Researcher: The target is a thioesterase from Xanthomonadales, possibly a single domain of it: MPETDLPARIETLLHAMPPVAALQPRLAELDDTRCCLQAPLAANINDKGCAFGGSLVSLMTLAGWGLVTAWLERRGIKAEVYVADSLVKYRAPLYDDLDARAVFAEAIDADVVLNELAQGRRVSFQVLADVRRGDGRVATSMDSRYVAVVPDEIGPE

The starting design is a 68-residue minibinder: MSKEEMDALLKLRKDPKKLLAQYQELKRKVKNDPNPSEEDIKLYKYASRLLYIRDMMGEIRKLEEEEQ

Co-folded model of the target and the binder:
Amino acid sequence: MPETDLPARIETLLHAMPPVAALQPRLAELDDTRCCLQAPLAANINDKGCAFGGSLVSLMTLAGWGLVTAWLERRGIKAEVYVADSLVKYRAPLYDDLDARAVFAEAIDADVVLNELAQGRRVSFQVLADVRRGDGRVATSMDSRYVAVVPDEIGPE
Amino acid sequence: MSKEEMDALLKLRKDPKKLLAQYQELKRKVKNDPNPSEEDIKLYKYASRLLYIRDMMGEIRKLEEEEQ
């Protein structure tokens, strides 16, 4: 089943990148609207005993990447996905395991995406991500723009 | 560039054999003309990207290997 293989493929891709594997990420949820990645505090602890800011950003970035990648794959759209820019707000220290959640900021029209990519244009996806404390309050939030592209040198000549 | 011709190619995304046939026609038109039109080049590239997007590039490679 292509749908049941997608989470496993995304986890395989995450663990194939050595710095990502060091975070010890686990895919907790993946559907058409949300991607949730978890990682242990013990692998991502800073010198003060709370979550390392770099790990928070990395995990939220990867959650957004997983969301966009899965959205494209479910629609049979093959494209390369990169993060273009991000704004991070560190609101409170996190003394618990990292639980990063990413959602789309706005509705996405698949036909528009296909047409833009086929014309050789980049397509932007705005993603909102956060990591929350056990009491539900936001510890860190991130607003990111991802771009999907078709490589310039494609296919046989 | 003709929006109508691109829209027609886009509608073929669900019909891989017709899309591939149109790609092959556009490729021949562009590659066999020493001075192809800008419109034909754009349509050829559009069709080529659609084949990439639909993960059809393996089909193209097989056809080109058989021609060698």

Where does it sit?

Modeller: Against a helical stretch of the target from D111 to Q119, the nearby R75 to K78 segment, and the tail from V150 onward. Residues numbered 75 and up are the target's, and lower numbers are the binder's. Most contacts come from the binder's third helix, through Y46, R49, L50, Y52, I53 and R54. Flanking these, R13 forms a salt bridge with D111, and D55 with K78. All structures and binding changes here are computed predictions, with nothing measured in the lab.

Researcher: The first trial is R49W/R54L. Does the prediction have this pair favouring binding or disfavouring it?

Modeller: Disfavouring it, so the starting sequence remains the working design. R49 hydrogen-bonds to the backbone of the target's A118 and lies against Q119, G120, V150 and I154. Tryptophan loses that bond, along with Q119 and G120, and reaches toward G155 and P156. Leucine at 54 meets L114 but gives up arginine's hydrogen bonds to the R75 and G76 backbone. The new greasy contacts apparently fail to repay the polar ones, though either mutation could be responsible.

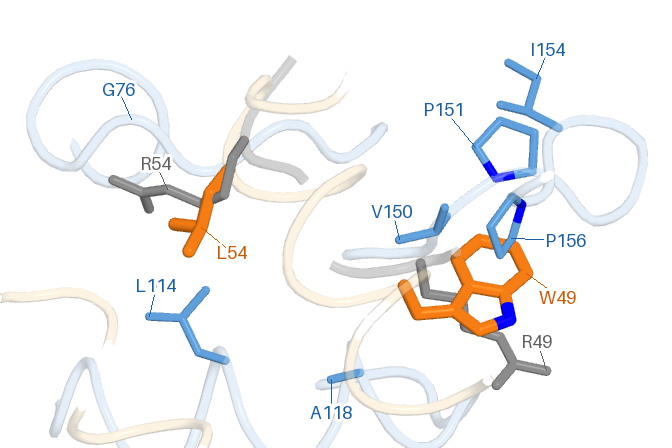
R49W/R54L near the target's G76, L114, A118 and V150, with old side chains gray, new ones orange and target residues blue. Each close-up shows one of several predicted models, with close polar atoms joined by dashes; a bond that most other predictions lack is treated as absent in the text.

Researcher: With M6F, in the first helix, would the binder be expected to hold the target more firmly?

Modeller: No, about as firmly as before, and it is not kept. Methionine and phenylalanine both only graze the target's Q119. Elsewhere, R49 gains a salt bridge with D152 and Y44 meets E153, to no evident benefit.

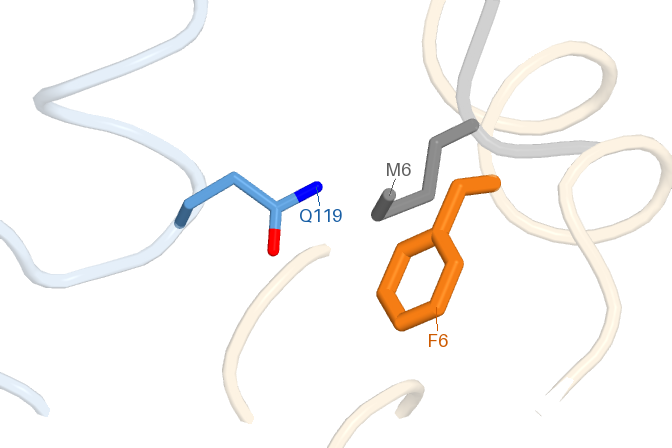
M6F beside the target's Q119.

Researcher: With R49E/Y52L, is predicted binding tightened or loosened?

Modeller: Greatly loosened, by the look of it, and the pair is dropped. The variant cannot be placed reliably, so I have no new contacts to describe. Glutamate reverses the charge at 49 and its side chain cannot donate a hydrogen bond to A118. Leucine removes a ring that rests on the target's K78, V150, P151 and I154. Either loss might matter.

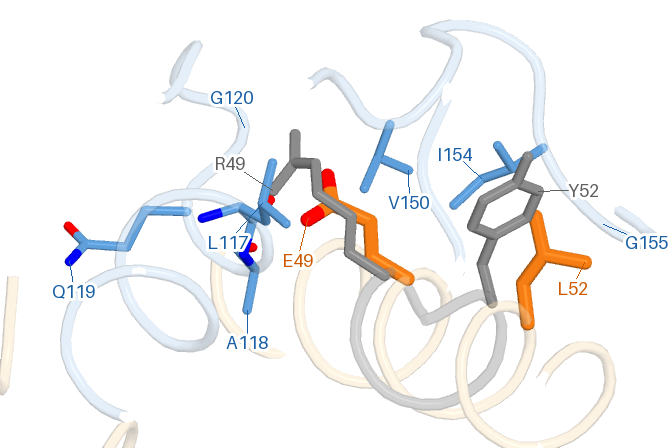
R49E/Y52L laid onto the earlier design's pose, near the target's A118, Q119, V150 and I154.

Researcher: Is R49Y on its own predicted to favour binding or disfavour it?

Modeller: To disfavour it strongly, so arginine stays. Again no trustworthy arrangement emerges, and this time position 49 alone accounts for it. Tyrosine can donate a hydrogen bond, but its rigid ring probably cannot follow arginine's path to the A118 backbone.

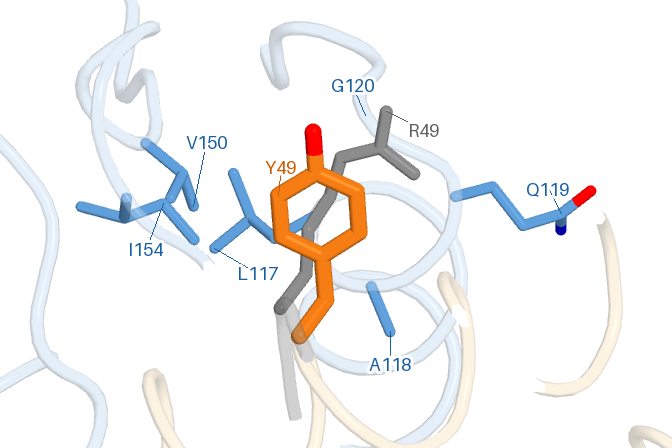
R49Y with the target's L117 to G120, V150 and I154.

Researcher: Would I60L, in the fourth helix, give a firmer modelled hold?

Modeller: Yes, firmer, and it enters the working design. Isoleucine only brushes the target's P156, while leucine settles against it. Leucine branches farther from the backbone, which may bring its methyl groups within better reach of the proline ring. It also tends to suit helices better.

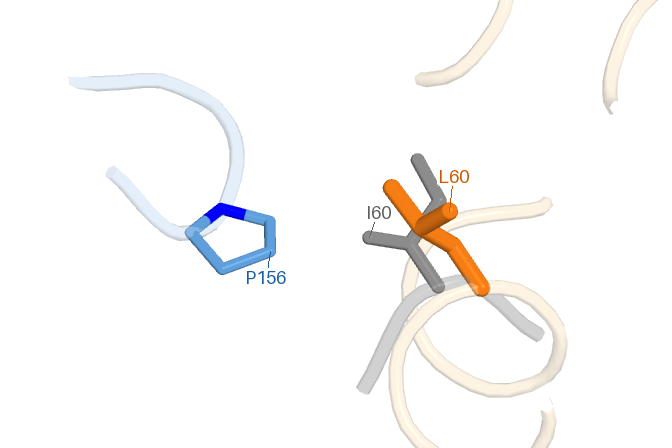
I60L beside the target's P156.

Researcher: Does R49I tighten or loosen the computed binding?

Modeller: It loosens it sharply and is discarded. The binder has no dependable position on the target. Isoleucine is hydrophobic enough for V150 and I154, but it is short and has no polar tip for A118, which suggests that grease alone is insufficient here.

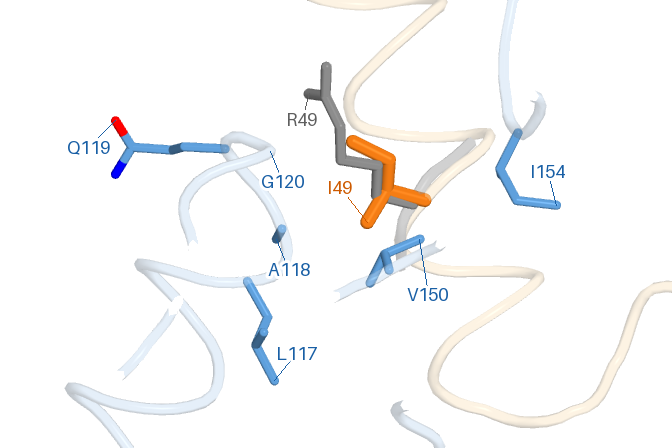
R49I among the target's A118, Q119, G120, V150 and I154.

Researcher: Does E5K favour predicted binding or disfavour it?

Modeller: Neither, it seems, so E5 stays. Neither glutamate nor lysine at this first-helix position keeps a contact with the target, so the reversed charge has no obvious partner. Elsewhere S48 meets I154 and R61 meets P156, without apparent gain.

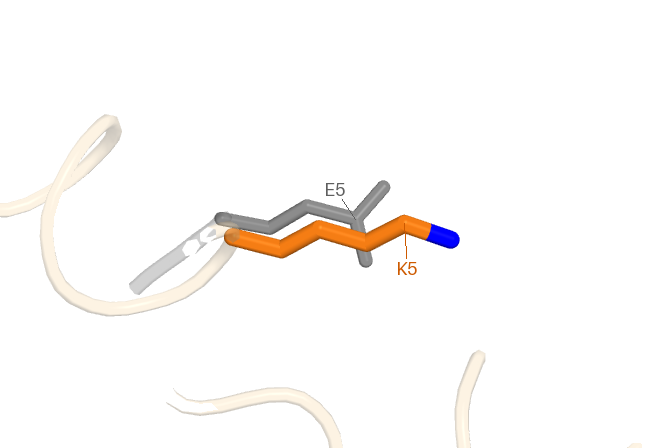
E5K, with no target residue close enough to be drawn.

Researcher: With R54K, is the binder expected to hold on more firmly?

Modeller: Yes, and the mutation is carried forward with I60L. In the current working design, R54 only skims the target's G76, having lost the hydrogen bonds it makes in the starting model. Lysine bonds to the G76 backbone. It keeps the positive charge, and its shorter side chain may place a donor more easily at that carbonyl.

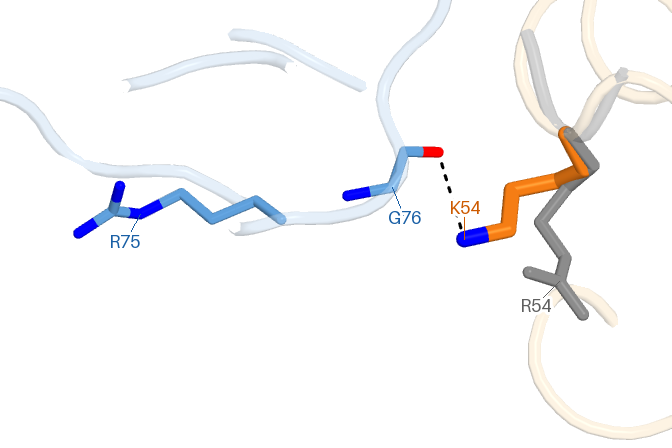
R54K beside the target's R75 and G76.

Researcher: With Y44K/Y52E, both in the third helix, is modelled binding tightened or loosened?

Modeller: Much loosened, and neither is kept. Y44, which by now hydrogen-bonds to the target's E157, becomes a lysine that forms a salt bridge with it. But glutamate at 52 retains only I154, leaving K78, V150 and P151. R49 also slips off Q119 and V150, and R13 off L114, although K54 gains contacts with R75 and L114. I suspect the cost lies in replacing a broad ring with a charge on a largely nonpolar patch, but the pair does not isolate that.

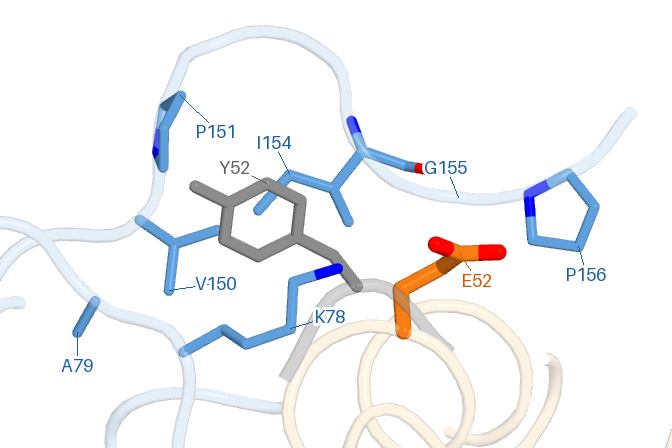
Y52E with the target's K78, V150, P151 and I154.

Researcher: What is predicted for R49Q: does it favour binding or disfavour it?

Modeller: It disfavours it heavily, and R49 remains. Glutamine still touches the target's A118 and I154, but loses the backbone hydrogen bond and the contacts with Q119, G120 and V150. A new bond from K54 to the R75 backbone does not make up for it. Being polar seems insufficient too, without arginine's reach and charged tip.

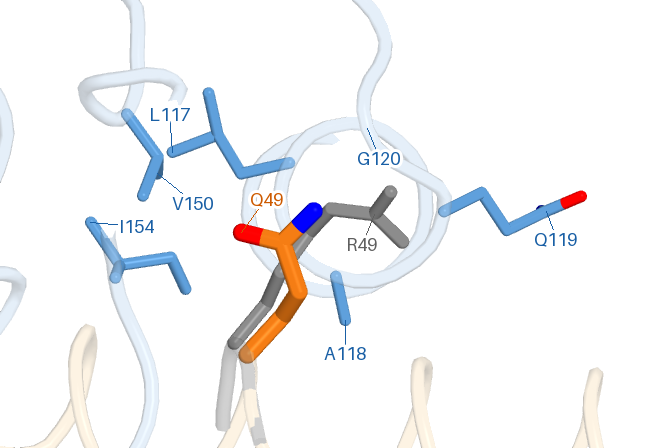
R49Q near the target's A118, Q119, G120, V150 and I154.

Researcher: Would Y44K/Y52A make the predicted grip firmer?

Modeller: No, less firm, so the working design stands. Here K44 hardly reaches the target's E157, and A52 touches only I154. R49 loses Q119, V150 and I154, while Y23 and S48 pick up P156. The drop is smaller than with Y44K/Y52E, so a charge at 52 may be worse than a gap. R49 loses contacts in both variants, hinting that the Y52 ring helps hold it in place.

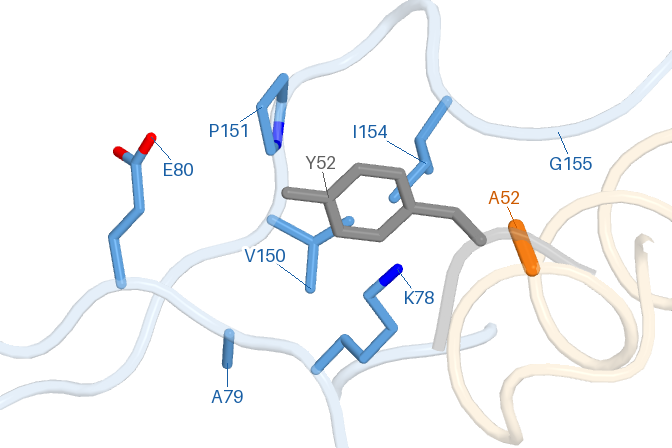
Y52A with the target's K78, V150, P151 and I154.

Researcher: With M6F, now alongside I60L and R54K, is computed binding tightened or loosened?

Modeller: Seemingly neither, and it is left out. As before, either side chain sits at the fringe of the target's Q119, so the ring finds little to press against.

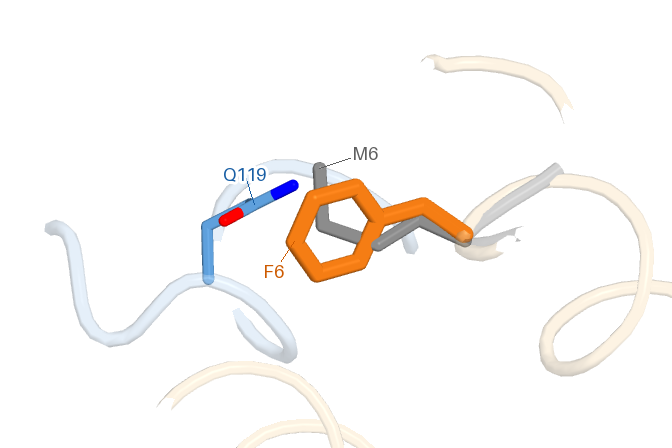
M6F next to the target's Q119.

Researcher: Is M6F/E67Q predicted to favour binding or disfavour it?

Modeller: To favour it, and both join the working design. The contacts do not explain why. F6 still only grazes the target's Q119, position 67 near the binder's end has no lasting contact as either residue, and R49 actually loses I154. Since M6F alone makes no clear difference, removing the negative charge may matter, but E67Q is not tried separately and the effect could need both.

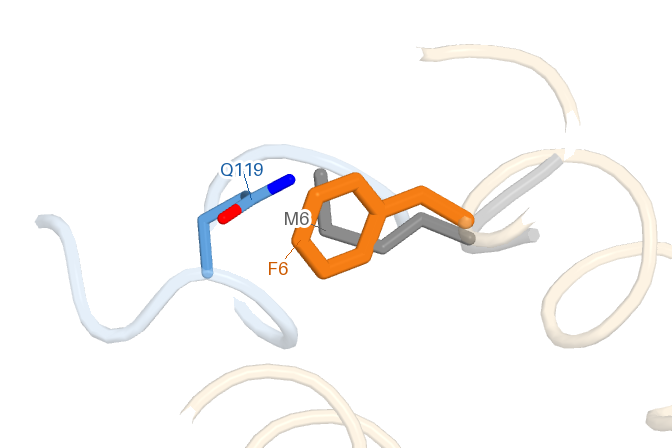
M6F and the target's Q119.

Researcher: With Y44H, would the modelled binder hold on more firmly?

Modeller: No, about as firmly as before, so tyrosine stays. In this working design Y44 only brushes the target's P156 and E157, and histidine just brushes E157. There seems little to lose by shrinking this ring.

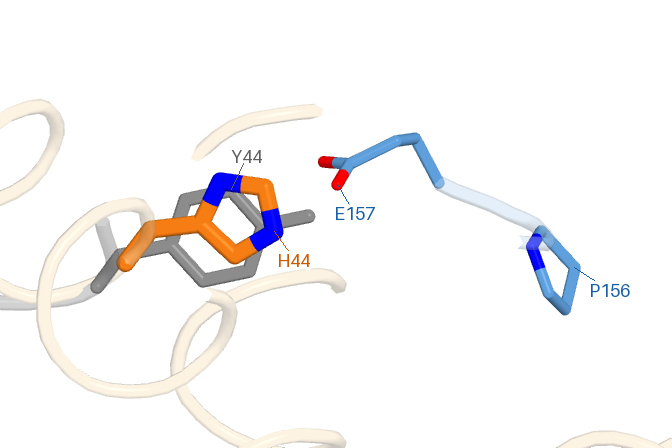
Y44H near the target's P156 and E157.

Researcher: Does Y46L/R49T tighten or loosen predicted binding?

Modeller: It loosens it greatly, and the pair is set aside. Y46 hydrogen-bonds to the target's N115 and lies on A118 and Q119, while leucine keeps only A118. Threonine at 49 touches A118 and V150 but loses the backbone bond, Q119 and G120. L50 also leaves A118, though M57 gains P156. The binder thus loses its hydrogen bonds to this target helix. Other changes at 49 are as damaging on their own, so the share due to Y46L is unknown.

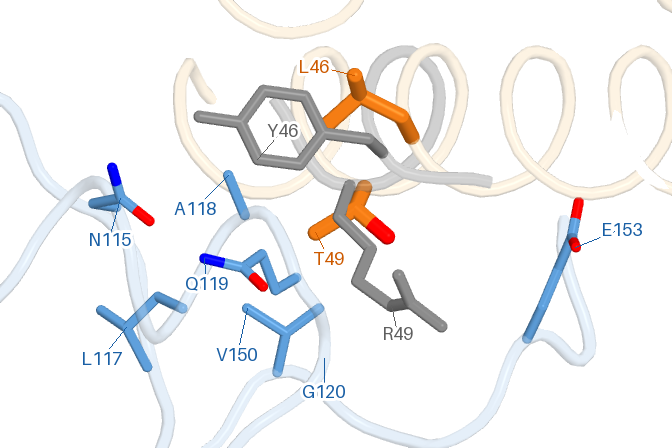
Y46L/R49T with the target's N115, A118, Q119 and V150.

Researcher: In the prediction, does R49L favour binding or disfavour it?

Modeller: It disfavours it severely and is not adopted. No credible complex emerges. Leucine suits a helix well, so the likelier problem is again the loss of a long side chain that both lies along the target and bonds to A118.

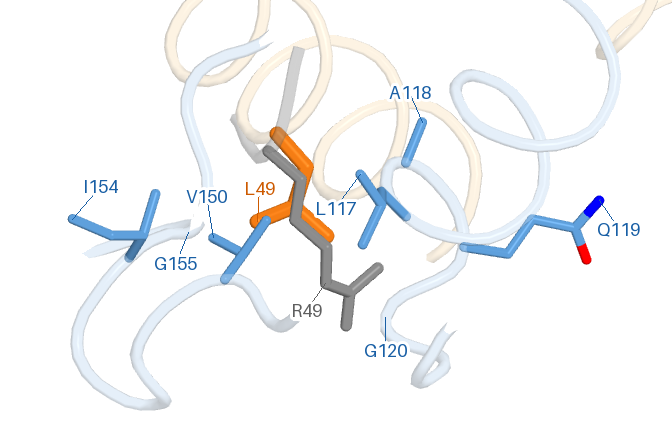
R49L with the target's L117 to G120, V150 and I154.

Researcher: Would L10M/S48L be expected to give a firmer hold?

Modeller: Yes, firmer, and both are kept. L10, in the first helix, only skirts the target's D111, L114 and N115, whereas the longer, more flexible methionine rests on L114 and N115. S48 has no consistent contact, and leucine there lies against I154 and G155. Each adds nonpolar contact at an edge of the interface, so either or both could supply the gain.

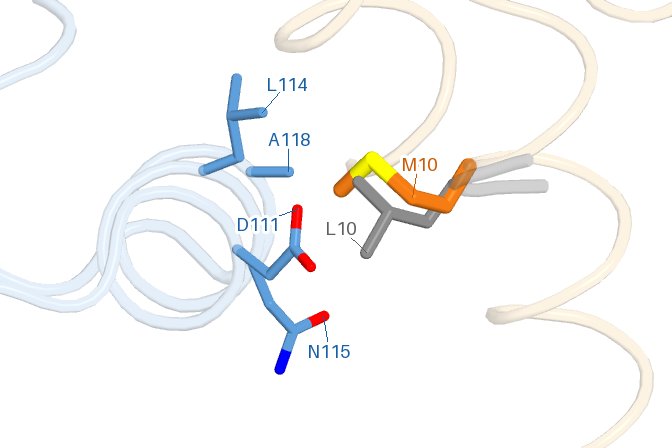
L10M with the target's D111, L114, N115 and A118.

Researcher: Which design comes out best overall?

Modeller: The one carrying M6F/L10M/S48L/R54K/I60L/E67Q. It is predicted to bind far better than the start, with a confidently modelled interface. Its sequence is: MSKEEFDALMKLRKDPKKLLAQYQELKRKVKNDPNPSEEDIKLYKYALRLLYIKDMMGELRKLEEEQQ

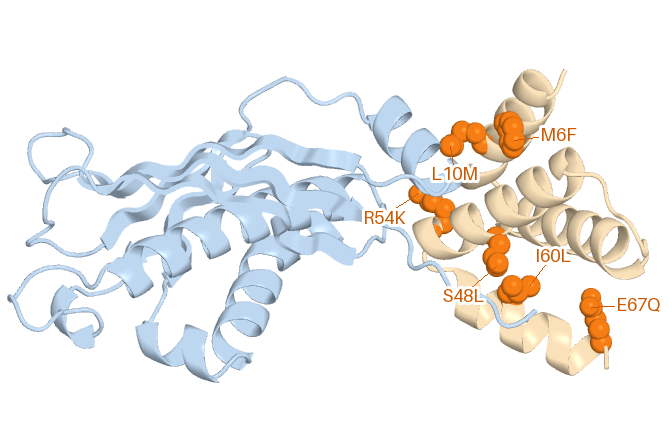
The final complex, with the target pale blue, the binder pale orange and side chains that differ from the start as orange spheres.

Researcher: What does this target want from a binder?

Modeller: Above all, the predictions favour arginine at binder position 49, bonded to the target's A118 backbone and stretched past Q119, G120 and V150. Around it, the best design keeps Y46 bonded to N115, L50 on A118, and Y52 across K78, V150, P151 and I154. The evidence for both tyrosines comes from paired mutations only. I53 lies against I77, L117, A118 and V150, and D55 pairs with K78, but like L50 they are never varied.

At the edges, the predictions favour lysine at 54 for the G76 backbone, and methionine at 10 together with leucine at 48 for nonpolar contact around L114 and I154. They also favour leucine at 60, although its contact with P156 is not evident in the final model. F6 with Q67 helps for unclear reasons, while positions 5 and 44 seem to tolerate E5K and Y44H.

What to avoid, on these predictions, is an aromatic, aliphatic, acidic or shorter polar residue at 49, and probably a small or acidic one at 52. The gains come from leaving that centre intact and improving the fit around it.